Interviewer: The target is the ribosomal protein S18 acetylase RimI-like enzyme from Halobacteroidaceae.

Target sequence: MEIKIETAGVEDSDLVYQITKQAFQDYLGPAFSSLVPALQESKIDVKEDIKNKEVLIAYVDGMAAGSVRFYSINEKEYHLGRLGVLNKFAGKNIGKKLIKEVEKRVKASGGQEITLISAYQKKKLLHFYQRLGYEIEEIREDEDYTRVELKKQL

Starting minibinder: MSAAFRLLKALERAKEQREAVRLLRILARFLEAEIRKTKSPRTKRKLESIIRRIEELIEAYERGEVGAEEFWERYSSIVRAAGPYLAEL

Predicted complex (target, then binder):
Amino acid sequence: MEIKIETAGVEDSDLVYQITKQAFQDYLGPAFSSLVPALQESKIDVKEDIKNKEVLIAYVDGMAAGSVRFYSINEKEYHLGRLGVLNKFAGKNIGKKLIKEVEKRVKASGGQEITLISAYQKKKLLHFYQRLGYEIEEIREDEDYTRVELKKQL
Amino acid sequence: MSAAFRLLKALERAKEQREAVRLLRILARFLEAEIRKTKSPRTKRKLESIIRRIEELIEAYERGEVGAEEFWERYSSIVRAAGPYLAEL
């Protein structure tokens, strides 16, 4: 099994769109699916992200398995979002490899900190980030769902 | 589509300075509400900084003190900084 992580170009926009839709399909359950931006973005929105942000795709033996997006807020701070791994490839550490590659690229660009926002109710995902050194910065209780902001110093 | 996500997409797609300024005023009000919700001094300082940058850019625009290239550079920087608070998972 060979895992390769590549930078997405605009020619990959349909692929990134499909990975995102499939990976986020059950993120908050059916009651809250209309509140998940990853499920509401269009193919054009994804192409714009590829042009304006950094988007990575993980391949397992040549098959697309997951993606992630990140961008600079300023010279020191980066934001990570849209981490998604297809269910078929669960349990193969694809998410960890994607996060580690983001961290490597952020360090190479002079970045010192990565933030992300997740749903507090996704406890296994929260523990996943914590095992990778991300710490809870804030828990925000809103009318729809509780959000958690996580941060890691690199 | 949530109102915050719609605002982000509108901000990213603005092509005229007048529309961008209108959207920045909406963003500032959204961020002011977020400041009242947060318990994190770090987050409060970040949101306050973004709001200040919005106000300064709008003022420069209204006084004719910013050229188009500088306007869009500052605008883009503001939108990137605000993005995490608009584009939740």

Designer: All structures and changes in binding here are predicted rather than measured.

Interviewer: The binder's P84, in helix 4, rests against target I73 and H79. Does P84T hurt binding?

Designer: Yes, it hurts predicted binding badly. No reliable bound arrangement emerges, so I can only infer that proline's compact, nonpolar ring suits this spot.

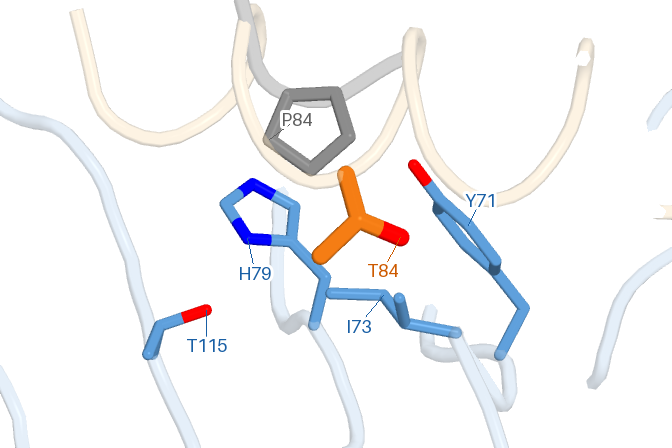
P84T overlaid on the earlier pose near target Y71, I73 and H79, with the old side chain gray, the new one orange and target residues blue. The close-ups each come from a single predicted structure, whose polar contacts are dashed; the text goes by what most predictions agree on, which may be fewer bonds.

Interviewer: In the same helix, R80 lies against target Y71 and hydrogen-bonds to the backbone of S72. What happens with R80Q?

Designer: Predicted binding decreases. The shorter glutamine only grazes those residues, and binder R42 loses its salt bridges to target E77 and E113. Either loss could contribute.

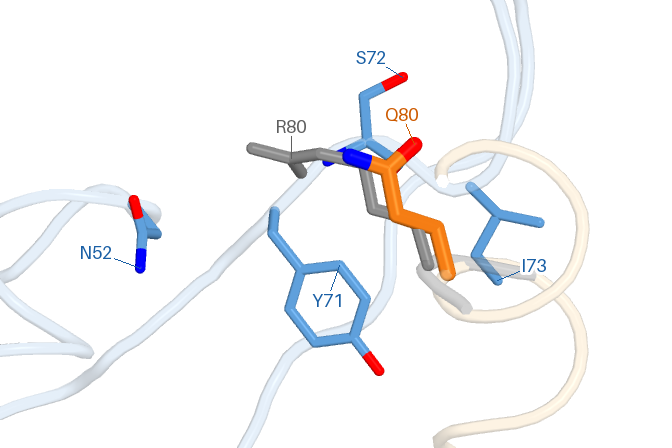
R80Q beside target Y71, S72 and I73.

Interviewer: The binder's C-terminal L89 touches target Y27 and S118. Is L89F a help, a hindrance or neither?

Designer: Neither, really, in the prediction. Phenylalanine also reaches target L28, V36, I117 and Y145, among others, but the wider contact brings no evident gain. The starting design remains the running best.

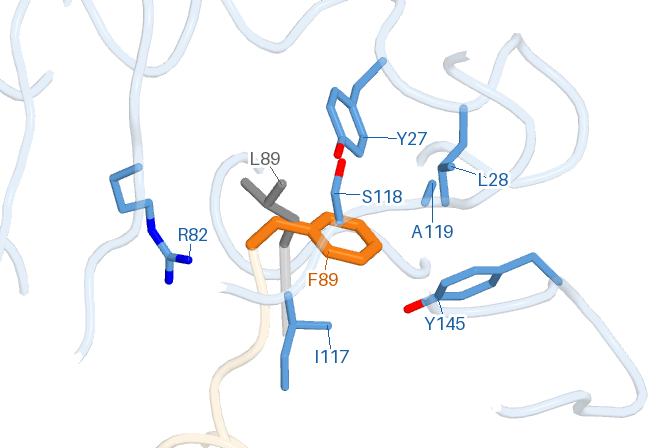
L89F among target Y27, L28, I117, S118 and Y145.

Interviewer: Is L89P, replacing that same leucine, a neutral change?

Designer: No, it is predicted to be highly beneficial, and becomes the running best. Proline keeps leucine's partners, adds target Y145, and makes backbone hydrogen bonds with target A38 and R82. The backbones of binder R80 and A87 also bond to target Y71 and R82, respectively. The rigid ring may hold the tail in a shape that fits.

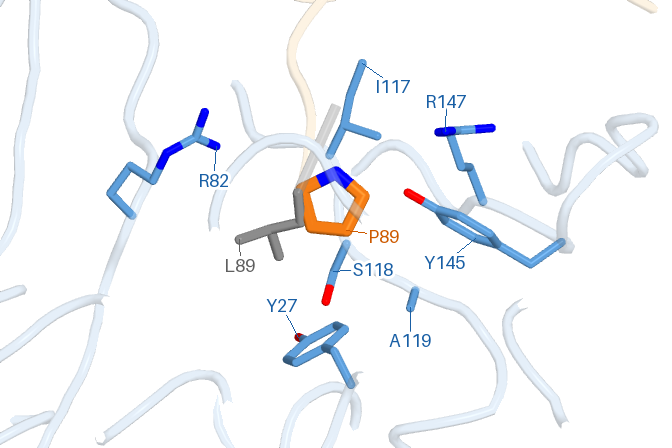
L89P with target Y27, R82, S118 and Y145.

Interviewer: Binder F5, in helix 1, sits against target P37, Q40 and E41. How does F5Y affect the bound state?

Designer: Its computed stability is essentially unaltered, so F5 stays. Tyrosine keeps the packing and hydrogen-bonds to target D45, while binder S2 loses its backbone bond to target Q40, perhaps an even trade.

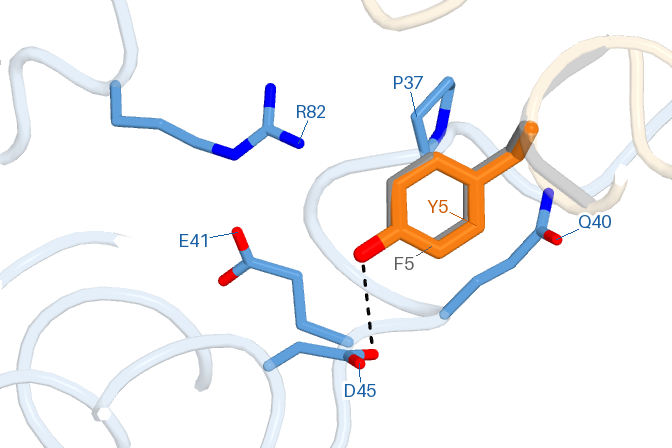
F5Y near target P37, Q40, E41 and D45.

Interviewer: Binder K37, in helix 2, forms a salt bridge with target D142. What is K37Y likely to do to binding?

Designer: Diminish it, by the prediction. Tyrosine finds no lasting partner, and binder T38 and S40 lose contact with target E138. Removing a positive charge beside this acidic stretch may be the cost.

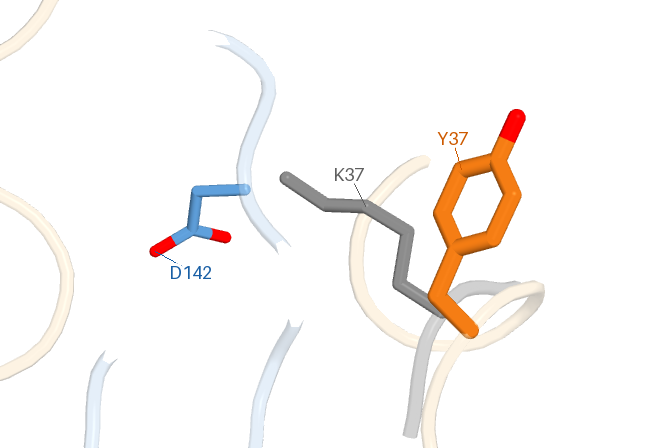
K37Y and target D142.

Interviewer: Does swapping that bridging lysine for arginine, K37R, hurt binding?

Designer: No, predicted binding is essentially unchanged, and lysine stays. Arginine also gives up the bridge, merely brushing target E138 and E143, so positive charge may matter more than that particular pairing.

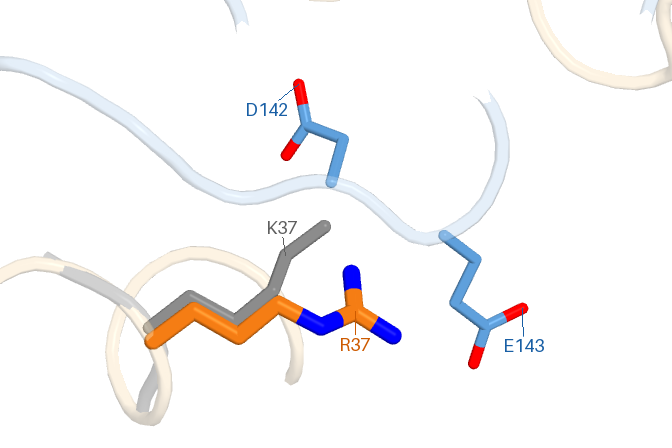
K37R with target D142 and E143.

Interviewer: Binder M1 touches target Q40, and P84 meets target I73 and H79. What happens with M1Y+P84I?

Designer: Modelled binding decreases. Tyrosine hardly reaches Q40, while isoleucine keeps proline's partners and adds target I117. Binder T38 loses its hydrogen bond to target E138, which may contribute, but neither mutation can be blamed alone.

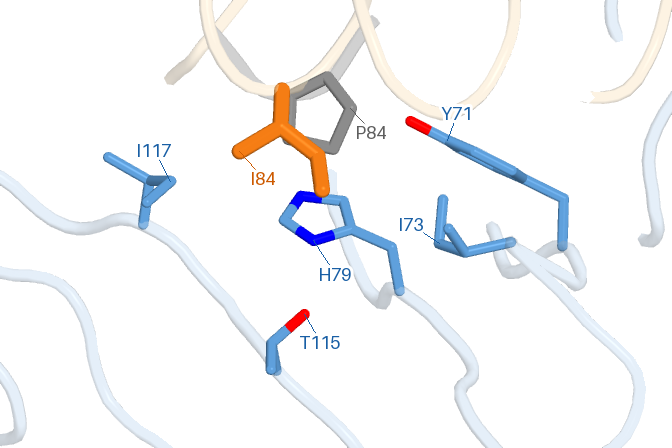
P84I against target I73, H79 and I117.

Interviewer: Binder G83, in helix 4, just skims target Y71. What is your verdict on G83Y?

Designer: A predicted hindrance. Tyrosine lies against target Y71 and K53 and hydrogen-bonds to the latter, but binder F5 loses touch with target E41. The bulk may nudge helix 1 out of place.

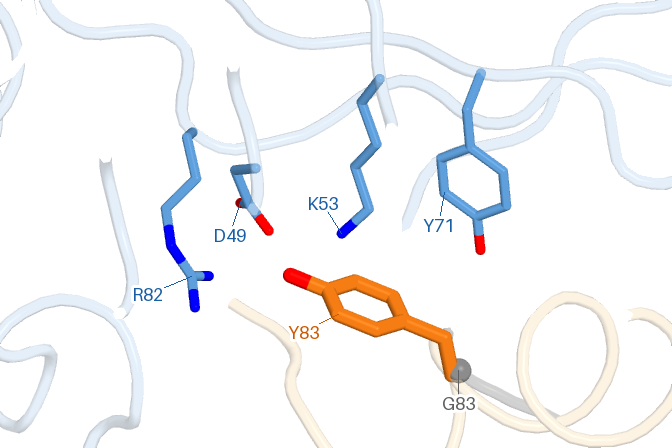
G83Y near target K53 and Y71.

Interviewer: In the binder's loops, T38 hydrogen-bonds to target E138, and A87's backbone to target R82. Is T38S+A87N neutral?

Designer: No, it is computed to be beneficial, and both mutations join L89P in the running best. Both bonds persist, asparagine adds a side-chain bond to R82, and binder Y85 meets target I117, though binder P89 loses its bond to R82. The amide plausibly suits arginine, but this trial cannot divide the credit.

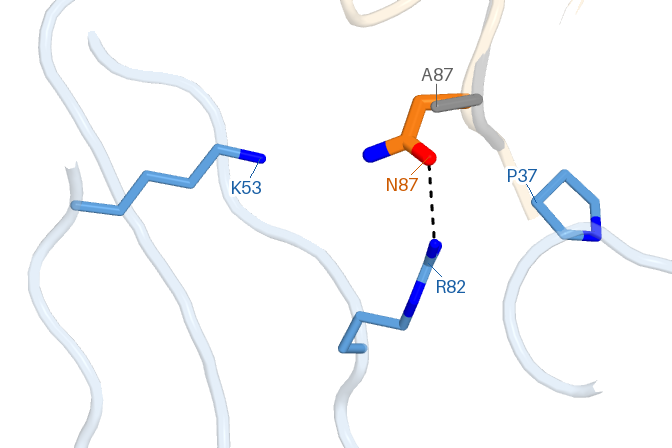
A87N with target P37, K53 and R82.

Interviewer: How would you characterise P84N+N87H, replacing the proline on target I73 and H79 and the asparagine bonded to target R82?

Designer: The modelled bound state is severely destabilised. There is no dependable structure to read contacts from. Losing proline is a suspect, given P84T, but histidine may contribute.

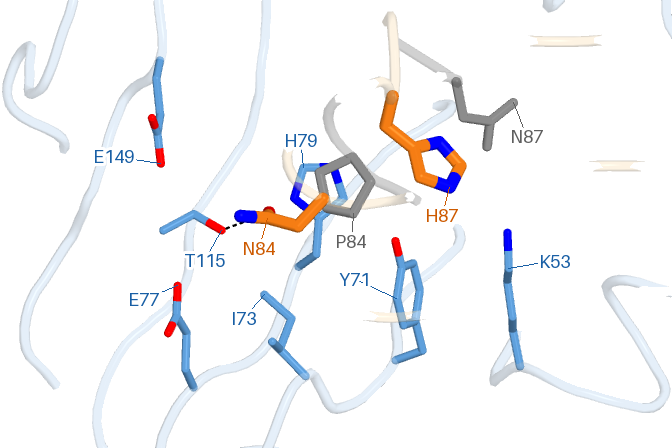
P84N+N87H with target K53, Y71, I73 and H79.

Interviewer: What is P84K alone likely to do at that same patch?

Designer: Greatly diminish predicted binding. Lysine touches target H79 and forms salt bridges with E77 and E149, but the binder shifts, and its E34, K37 and S38 lose their links to target R140, D142 and E138. The new bridges apparently cannot repay that displacement.

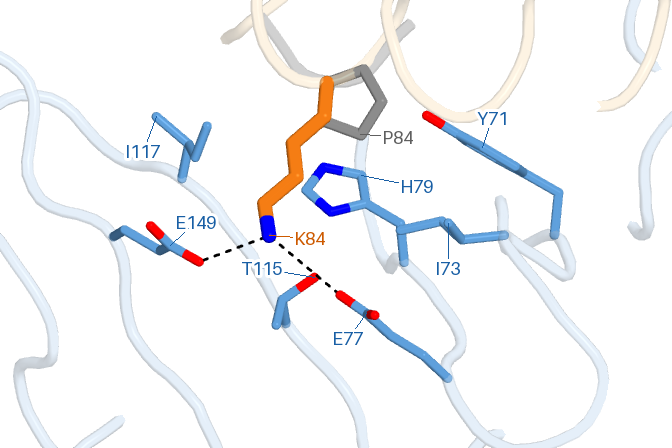
P84K among target I73, E77, H79 and E149.

Interviewer: Binder K9, in helix 1, makes only glancing contact with target D45 and D49. Does K9R hurt?

Designer: Yes, it is expected to hurt binding. Arginine gains a salt bridge to D45, so the contacts don't explain the result.

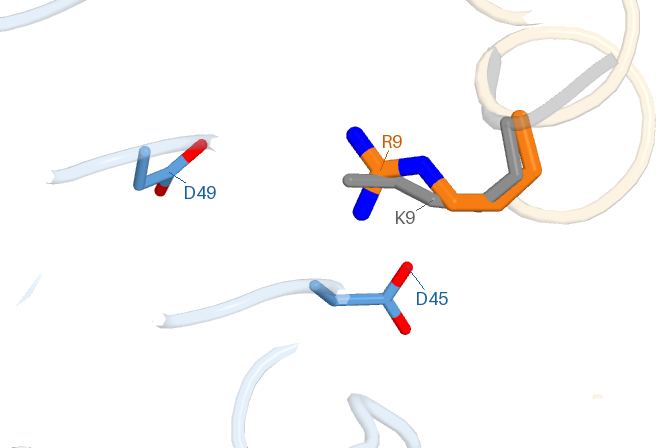
K9R beside target D45 and D49.

Interviewer: Binder S38 hydrogen-bonds to target E138. What happens with S38Q?

Designer: Computed binding decreases. Glutamine bonds to target D142 instead, binder E34 and K37 lose their salt bridges, and binder K39 loses its backbone bond to E138. Switching partners seems to disturb the surrounding network.

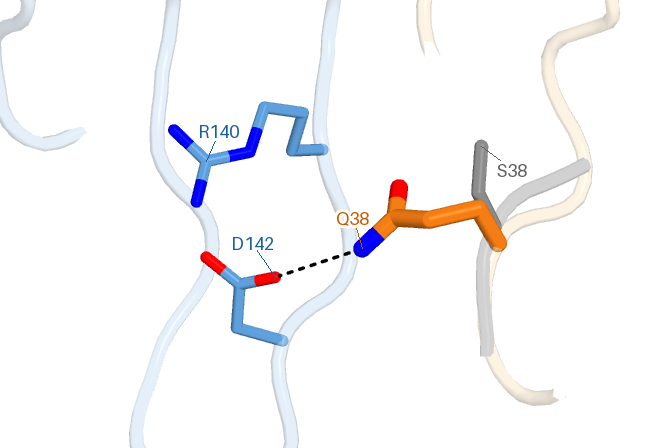
S38Q near target R140 and D142, with the old binder overlaid on the new pose.

Interviewer: Binder L86, in helix 4, scarcely contacts target P37. Is L86S a help, a hindrance or neither?

Designer: A major hindrance, as modelled. Serine makes no stable target contact, the binder moves, and its K39, S40 and R42 lose contacts around target E137 and E138. Leucine may support the binder's own shape.

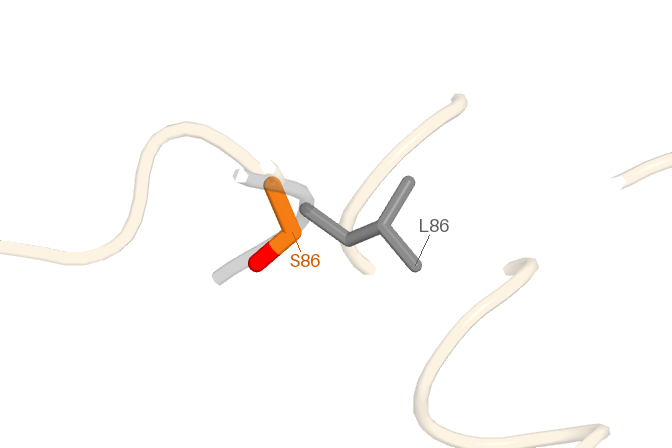
L86S in the binder, with no target residue near enough to draw.

Interviewer: Binder R13, in helix 1, forms salt bridges with target D45 and E48. Binder R42, in helix 3, pairs with target E113 and touches E137 and K151. Is R13F+R42N neutral?

Designer: Yes, about neutral in the prediction, and it isn't kept. Phenylalanine only grazes D45, asparagine hydrogen-bonds to E137, and binder K46 switches from target E149 to E113. These charged contacts may be replaceable, or the mutations may offset each other.

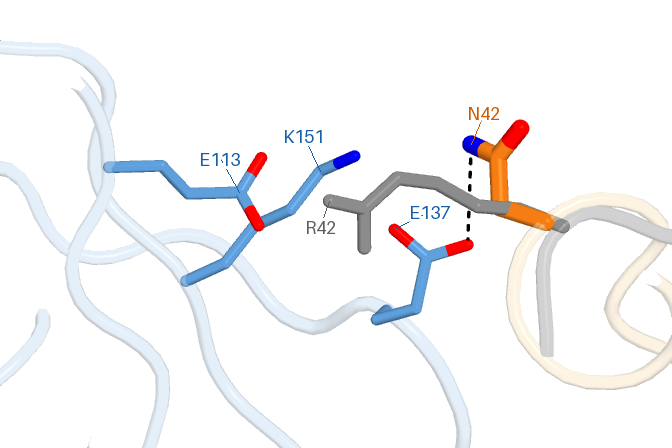
R42N with target E113, E137 and K151.

Interviewer: Binder S38 still bonds to target E138. How does S38H affect the bound state?

Designer: It is predicted to stabilise it, and is carried forward. Histidine nestles against target E138, R140 and E149 and hydrogen-bonds to E149, while binder T43 gains contact with target E137. The flat, polar ring offers both packing and bonding, which probably outweighs contacts lost by binder S40 and K46.

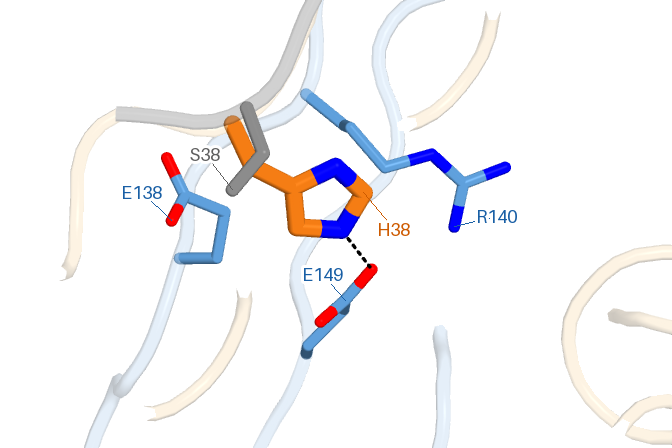
S38H among target E138, R140 and E149.

Interviewer: Which design is best overall?

Designer: The one carrying T38H+A87N+L89P, predicted to bind far better than the start, with a confidently modelled interface.

Its sequence: MSAAFRLLKALERAKEQREAVRLLRILARFLEAEIRKHKSPRTKRKLESIIRRIEELIEAYERGEVGAEEFWERYSSIVRAAGPYLNEP

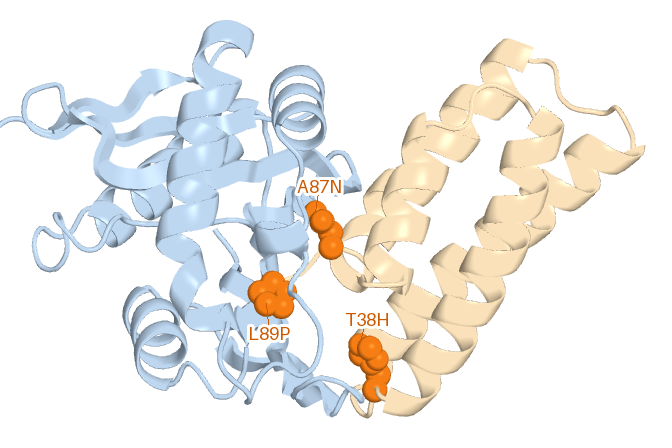
The whole final complex, with the target pale blue, the binder pale orange and side chains that differ from the start as orange spheres.

Interviewer: So what does this target want from a binder?

Designer: The predictions favor proline at binder position 84, against target I73 and H79, and at 89, against target Y27 and Y145. Around these, they favor arginine at 80 on target Y71, glycine at 83 and leucine at 86. Asparagine at 87 bonds to target R82, though its own benefit is never isolated.

Facing the target's largely acidic stretch from E137 to E143, they favor a positive charge at binder position 37 and histidine at 38. At binder position 5, either phenylalanine or tyrosine serves against target P37, Q40 and E41.

They argue against replacing P84, putting tyrosine at 37 or 83, glutamine at 38 or 80, serine at 86, or arginine at 9. An added hydrogen bond or salt bridge does not by itself improve predicted binding, especially when it displaces the rest of the interface.